# Mutating a nanobody against a sigma-70 region 2 domain

The starting design is a nanobody (VHH) modelled against an RNA polymerase sigma-70 region 2 domain-containing protein from a Verrucomicrobiota bacterium.

Target sequence: MDNHEQFTRRWTEAQPIVAGYINAVVADFQEAEDLLQNVAVILLRKFPEYDAQRPFVAWAIGIAKREVLMARRHHARNFLCYPTIAMDNKNVIDNRGHR

Starting nanobody: QVKLEESGGGLVQAGGSLRLSCAASGSTDSLNSMGWFRQAPGKEREFVADIILDIGLIYYADSVKGRFTIYRDNYKNTVYLQMNSLKPEDTAVYYCNARDAETFDNYWGQGTQVTVSS

Folding the sequences together gives this model.
Amino acid sequence: MDNHEQFTRRWTEAQPIVAGYINAVVADFQEAEDLLQNVAVILLRKFPEYDAQRPFVAWAIGIAKREVLMARRHHARNFLCYPTIAMDNKNVIDNRGHR
Amino acid sequence: QVKLEESGGGLVQAGGSLRLSCAASGSTDSLNSMGWFRQAPGKEREFVADIILDIGLIYYADSVKGRFTIYRDNYKNTVYLQMNSLKPEDTAVYYCNARDAETFDNYWGQGTQVTVSS
Repeated sequence: MDNHEQFTRRWTEAQPIVAGYINAVVADFQEAEDLLQNVAVILLRKFPEYDAQRPFVAWAIGIAKREVLMARRHHARNFLCYPTIAMDNKNVIDNRGHR
Repeated sequence: QVKLEESGGGLVQAGGSLRLSCAASGSTDSLNSMGWFRQAPGKEREFVADIILDIGLIYYADSVKGRFTIYRDNYKNTVYLQMNSLKPEDTAVYYCNARDAETFDNYWGQGTQVTVSS
């Protein structure tokens, strides 16, 4: 089984969990969909680096979390005039239409 | 920037129990997972258990399922490994591991020895 087939099987199982995570912490639907697509691309590109001893879902959620954190920093640089809604449970405030 | 401190190792008879603890300190907000690996003499380090911190999903190596339980204390950034029905094959140095989502760095504790006598 080649790398693409191995990746597809693992991603098919993981994708609903990763999507659920992103949707829980990213309020804007279109941004969440864009992030999910980006995560899938990154996972595919980095699949040769994946440690098979570790759970694939754990690795995929880690990459998703990184993408969410990067997106939050991008929004912070672009929206200095808006109130920041503080989140204590890791959910991030929407930034719809602010691009 | 993250420090991990393990405790709870020791010598026990086969069939016995131990509880390991791992406390994380420092910049923990970007951590994705915490868990345990182990390394027996002459063998490669192997995965034992993991918690995905943001969503609470737990994974175990097949060799420990049903005997080991990983759980966390949200208030103390502490992860525990309850090890029951211990076997001589469980003898190893147990390492706490935390993985950073931003940097992809692995943080490792110093290790704690678990020895299971027959």

Residues are numbered sequentially along each chain, not by an antibody scheme. All structures and outcomes here are predictions, and none has been checked by experiment.

The nanobody sits on a mostly helical surface. CDR1 hydrogen-bonds to the target's Ala58, Gly62 and Lys65, while CDR2 covers the target's Ile17, Tyr21, Val57 and Ile61. CDR3 runs from the target's Arg54 across to Arg66 and Arg73, and framework residues meet the target loop from Gln53 to Pro55. Each round tests one mutation against the working design, the best version so far.

## Round 1: E102P

Replacing Glu102 in CDR3 with proline lowers predicted affinity. The glutamate forms a salt bridge with the target's Arg73, rests on Leu69 and hydrogen-bonds to Arg66 through its backbone. Proline only grazes Arg66, and the nanobody shifts position. Losing the charge and constraining the loop probably both contribute. Glu102 stays.

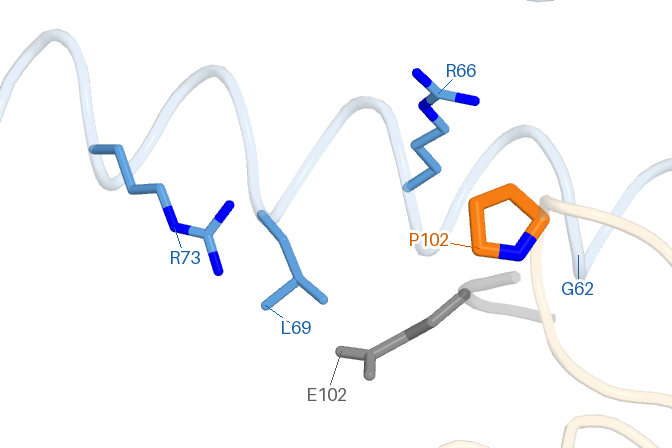
E102P, with the old side chain in gray, the new one in orange and target residues Gly62, Arg66, Leu69 and Arg73 in blue. In every panel, a dashed line is a polar contact in that particular model; the text follows the consensus of the predictions, so the two can differ.

## Round 2: F104E

Computed binding goes up when Phe104 in CDR3 becomes glutamate. The phenyl ring lies against the target's Ile63 and Arg66, whereas the glutamate forms salt bridges with Lys46 and Arg66. A negative charge between two positive groups appears to be worth more than the ring's packing. F104E enters the working design.

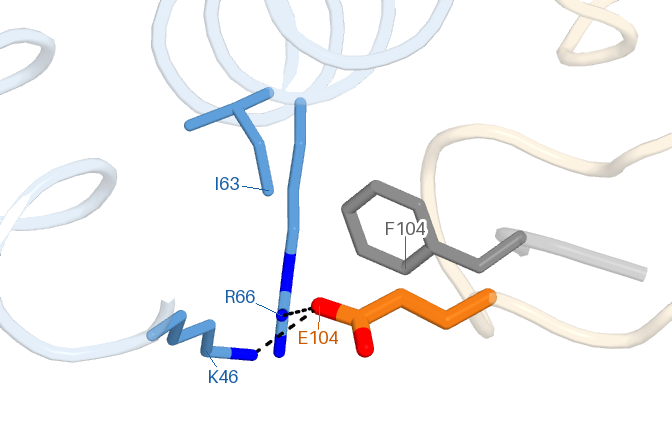
F104E with target residues Lys46, Ile63 and Arg66.

## Round 3: E102N

Asparagine at CDR3 position 102 is inferior by the score. Shorter than glutamate and uncharged, it only brushes the target's Arg66, Leu69 and Arg73, losing both the salt bridge and the backbone hydrogen bond. With two different replacements faring worse, the position seems to need glutamate's reach and charge, and Glu102 is retained.

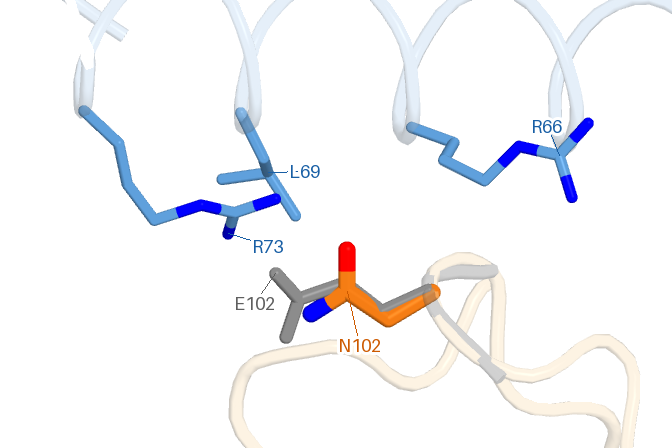
E102N with target residues Arg66, Leu69 and Arg73.

## Round 4: Y59W

Changing Tyr59 in CDR2 to tryptophan makes predicted affinity much lower. In the working design the tyrosine lies on the target's Pro55 and Val57, and tryptophan touches the same pair. The contacts do not explain the drop, although the larger ring may be hard to accommodate. The mutation is discarded.

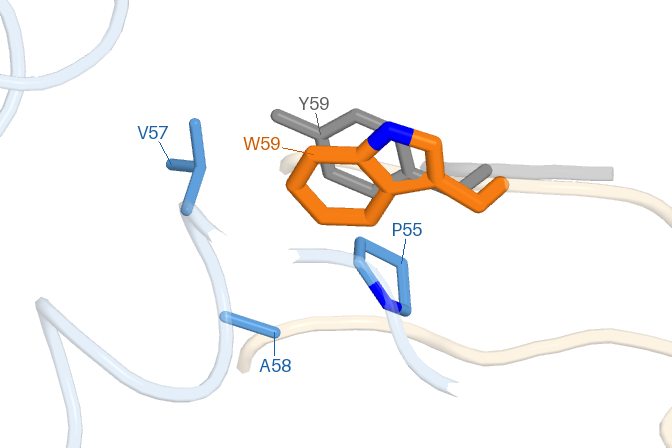
Y59W with target residues Pro55, Val57 and Ala58.

## Round 5: N32S

Serine in place of Asn32 in CDR1 is superior by the score. The asparagine hydrogen-bonds to the backbone of the target's Ala58 and presses on Gly62. Serine makes only glancing contact with Gly62 and Lys65, and the nanobody's Ala101 also comes off Gly62.

Lost contacts offer no direct reason for a gain. Since glycine lets a partner approach the helix backbone closely, a smaller residue may simply fit with less strain. N32S joins F104E in the working design.

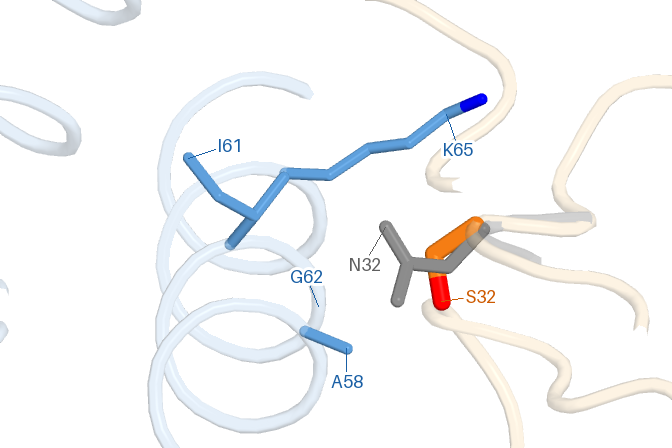
N32S with target residues Ala58, Ile61, Gly62 and Lys65.

## Round 6: Y59L

With leucine replacing Tyr59 in CDR2, computed binding goes down. Leucine still covers the target's Pro55 and Val57. Elsewhere, the framework residues Arg45 and Phe47 lose their backbone hydrogen bonds to the target's Gln53, and the nanobody's Ile55 leaves the target's Ile61. A mutation can thus keep its own partners while altering other contacts. Tyr59 remains.

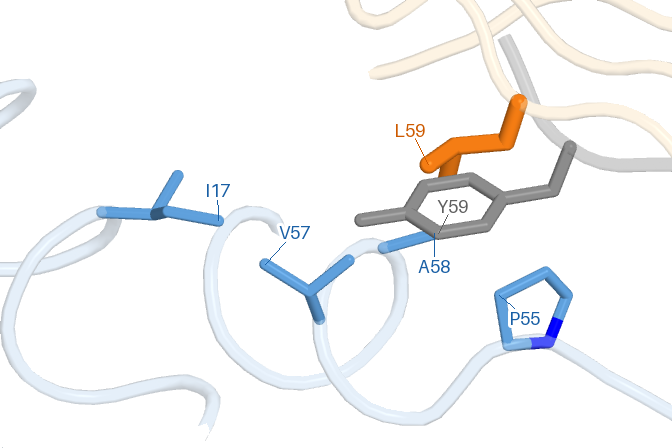
Y59L with target residues Ile17, Pro55, Val57 and Ala58.

## Round 7: Y59P

Proline at the same position also gives lower predicted affinity. It keeps the target's Pro55 but gives up Val57, which the nanobody's Leu57 now touches. Hydrogen bonds from the nanobody's Phe47 to Gln53 and from its Asp54 to Tyr21 disappear, although its Arg99 does move away from the like-charged target Arg54. Proline, lacking a backbone NH, may disturb the strand here. It is not kept.

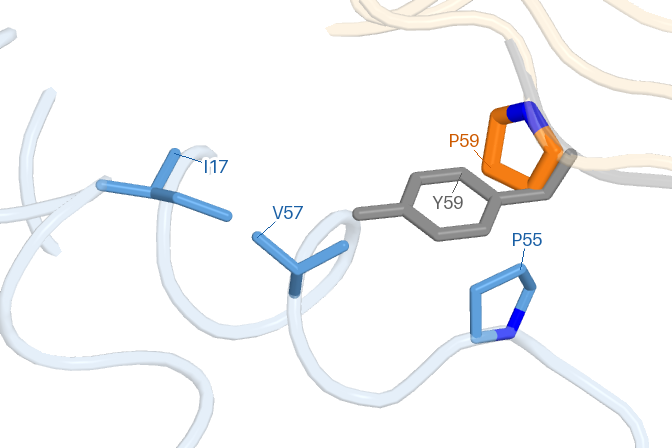
Y59P with target residues Ile17, Pro55 and Val57.

## Round 8: S32I

Mutating Ser32 in CDR1 to isoleucine sends computed binding sharply down. Where serine scarcely meets the target, isoleucine presses against Ile61, Gly62 and Lys65. The nanobody's Arg99 comes against the target's Arg54, and its Phe47 loses the hydrogen bond to Gln53. The added contact probably represents crowding by a bulky, branched side chain. Ser32 stays.

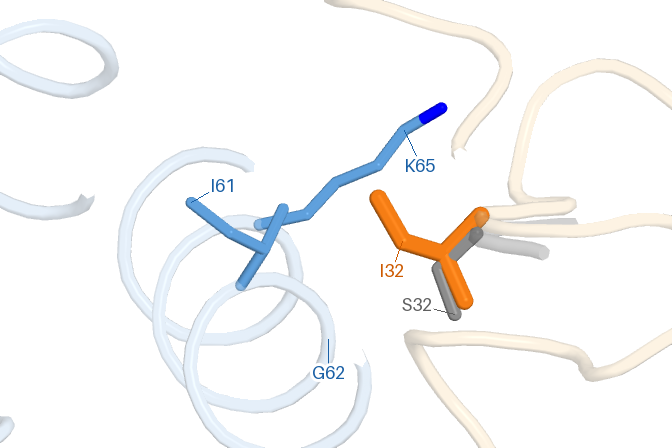
S32I with target residues Ile61, Gly62 and Lys65.

## Round 9: L57I

Exchanging Leu57 in CDR2 for isoleucine leaves predicted affinity about the same. Both side chains rest on the target's Ile17. They match in size and nonpolar character, and this contact seems indifferent to where the branch falls. With nothing gained, the working design keeps leucine.

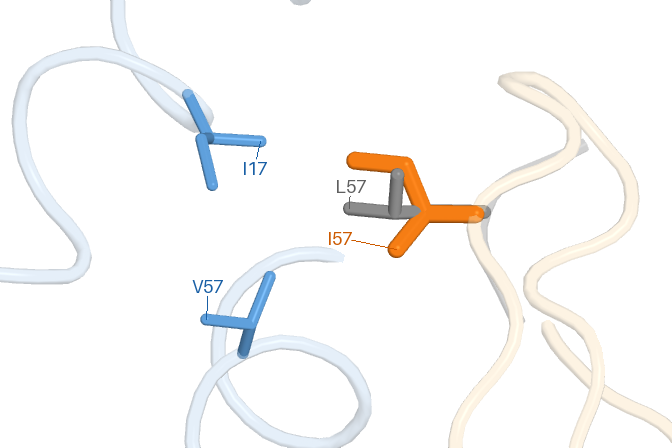
L57I with target residues Ile17 and Val57.

## Round 10: I52L

Leucine in place of Ile52 in CDR2 is inferior by the score. Isoleucine spans the target's Val57, Ala58 and Ile61, while leucine reaches only the last two. The nearby nanobody residue Asp54 also loses its hydrogen bond to the target's Tyr21. Unlike position 57, this site appears sensitive to shape even at equal volume, so Ile52 is retained.

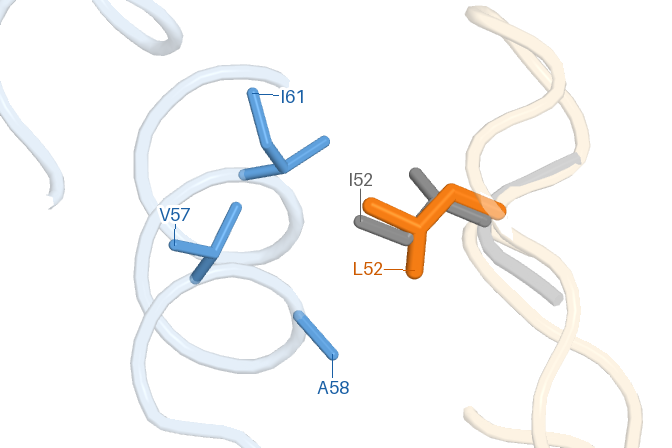
I52L with target residues Val57, Ala58 and Ile61.

## Round 11: Y59M

Predicted affinity is lower when Tyr59 in CDR2 becomes methionine. The pattern repeats that of leucine: contact with the target's Pro55 and Val57 survives, but both framework hydrogen bonds to Gln53 are lost, as is the nanobody's Ile55 contact with Ile61. A flexible nonpolar chain does not seem to stand in for tyrosine, which stays.

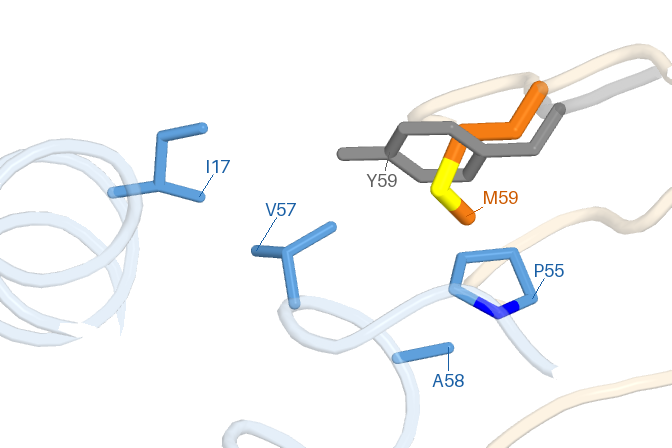
Y59M with target residues Ile17, Pro55, Val57 and Ala58.

## Round 12: S32T

Threonine at CDR1 position 32 is far inferior to serine by the score. It adds just one methyl group, yet it bears on the target's Gly62 and Lys65, and the nanobody's Arg45 loses its hydrogen bond to Gln53. Threonine and isoleucine both branch at the beta carbon, whereas serine and asparagine do not. Bulk close to the backbone is therefore a likely problem, and serine remains.

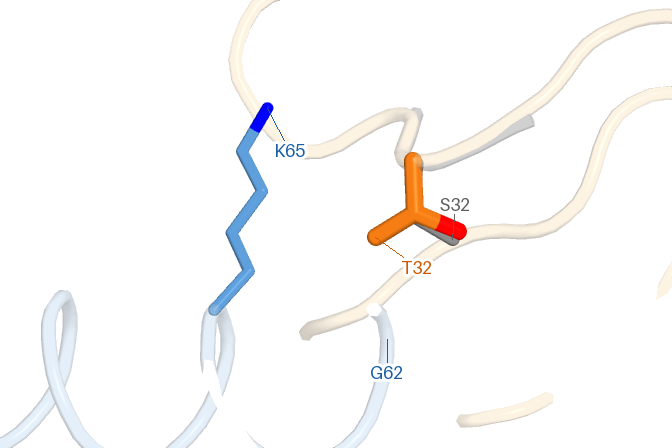
S32T with target residues Gly62 and Lys65.

## Round 13: Y59N

Computed binding holds roughly level when asparagine replaces Tyr59 in CDR2. Asparagine touches only the target's Pro55, leaving Val57 to the nanobody's Leu57. Both framework hydrogen bonds to Gln53 vanish here too, so their loss alone cannot explain the leucine and methionine results. Polarity, which tyrosine and asparagine share, may matter, but the contacts do not show how. Tyr59 is kept.

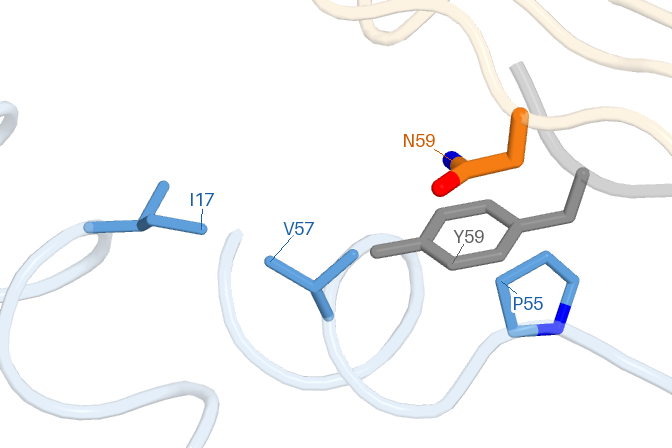
Y59N with target residues Ile17, Pro55 and Val57.

## Round 14: N97F

Substituting phenylalanine for Asn97 in CDR3 brings computed binding down. A hydrogen bond to the target's Arg54 gives way to ring packing. Around that arginine, the nanobody's Ser33 gains a hydrogen bond and Arg99 moves into contact, but Asn106 loses its hydrogen bond and Phe37 its contact. The ring appears to disrupt a better-suited polar arrangement, so Asn97 stays.

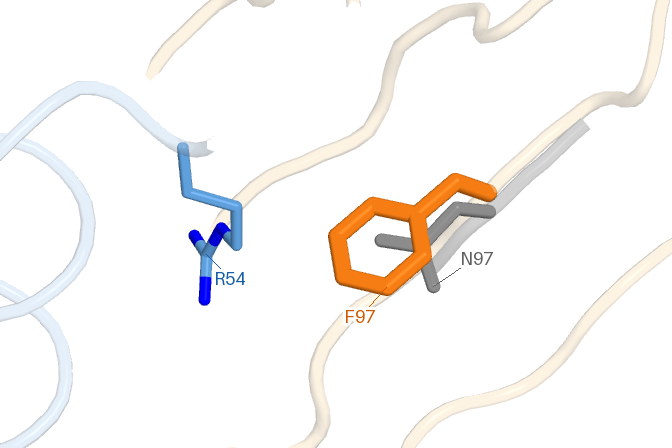
N97F with target residue Arg54.

## Round 15: I52T

Predicted affinity is far lower with threonine replacing Ile52 in CDR2. Of the target's Val57, Ala58 and Ile61, the smaller, polar side chain retains only Ala58, and the nanobody settles in a different position. Together with the leucine result, this suggests that Ile52 anchors the binder through both its nonpolar bulk and its shape. The mutation is discarded.

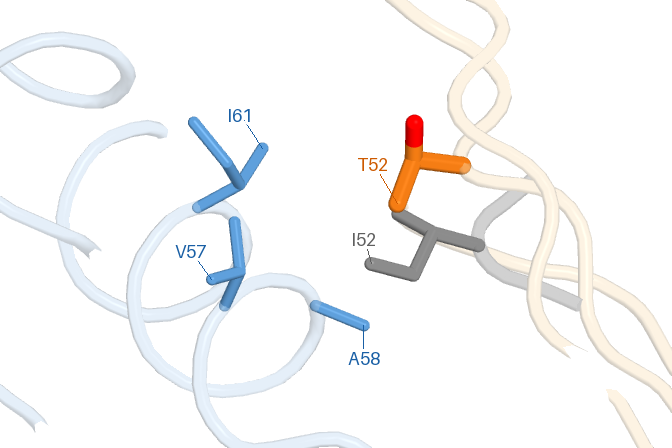
I52T with target residues Val57, Ala58 and Ile61.

## Round 16: N106D

Turning Asn106 in CDR3 into aspartate raises predicted affinity. The neutral hydrogen bond to the target's Arg54 becomes a salt bridge. Because the two side chains have almost the same shape, aspartate probably adds electrostatic attraction with little rearrangement. N106D is carried forward alongside F104E and N32S.

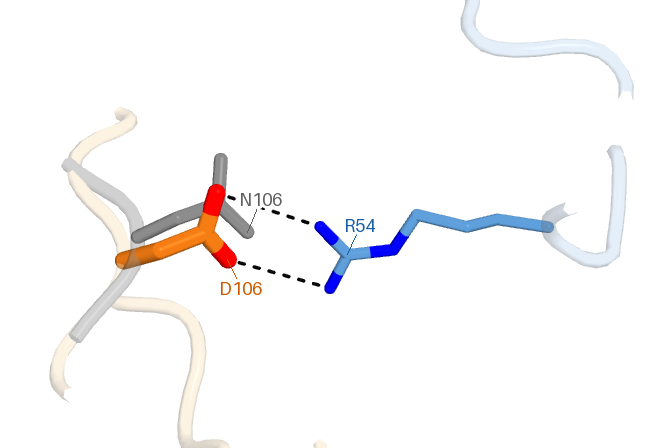
N106D with target residue Arg54.

## Round 17: L57P

Proline in place of Leu57 in CDR2 is inferior by the score. It loses the target's Ile17 and finds no lasting partner. The nanobody's Asp54 also loses its hydrogen bond to Tyr21, and a new contact between its Arg99 and the target's Trp59 does not make up the difference. Proline probably lacks the reach of leucine or isoleucine and may distort the loop. Leu57 remains.

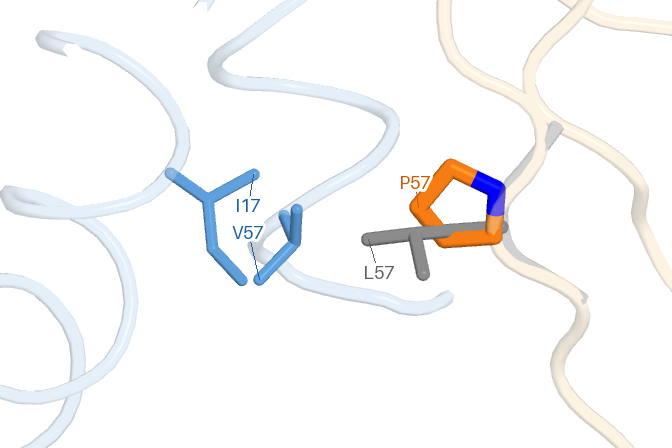
L57P with target residues Ile17 and Val57.

## Round 18: S30A

Changing Ser30 in CDR1 to alanine leaves computed binding essentially unchanged. Either residue only skims the target's Lys65 and Leu69, so the serine hydroxyl appears to contribute little to the interface. The working design keeps Ser30.

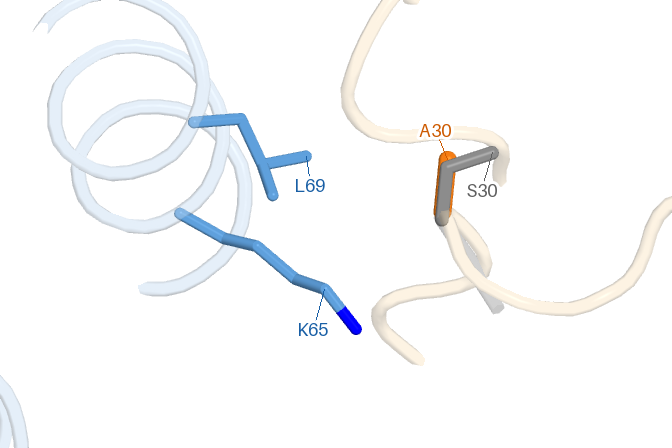
S30A with target residues Lys65 and Leu69.

## The resulting design

The best design carries N32S, F104E and N106D. Its predicted affinity is far higher than that of the starting nanobody, and its interface is modelled with confidence.

Final sequence: QVKLEESGGGLVQAGGSLRLSCAASGSTDSLSSMGWFRQAPGKEREFVADIILDIGLIYYADSVKGRFTIYRDNYKNTVYLQMNSLKPEDTAVYYCNARDAETEDDYWGQGTQVTVSS

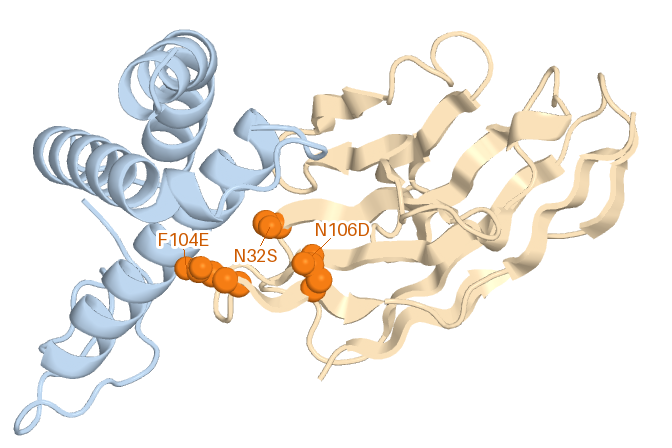
The whole final complex, with the target in pale blue, the nanobody in pale orange and the side chains that differ from the start as orange spheres.

## What this target wants from a binder

The predictions favor acidic side chains facing the target's positive charges. The nanobody's Glu102 pairs with Arg73, Glu104 with Lys46 and Arg66, and Asp106 with Arg54, aided by a hydrogen bond from Asn97. Its Asp54, never mutated, engages the target's Lys65 and Tyr21.

In CDR2 they favor well-fitted nonpolar side chains: isoleucine at position 52 against the target's Val57, Ala58 and Ile61, and leucine or isoleucine at position 57 against Ile17. At position 59, beside the target's Pro55, tyrosine and asparagine do about equally well. In CDR1, position 32 does best with a small, unbranched serine opposite the target's Gly62, while position 30 accepts serine or alanine.

The predictions argue against beta branching at binder position 32, leucine or threonine at 52, phenylalanine at 97 and loss of the charge at 102. They also disfavor proline at 57, 59 or 102, and leucine, methionine or especially tryptophan at 59.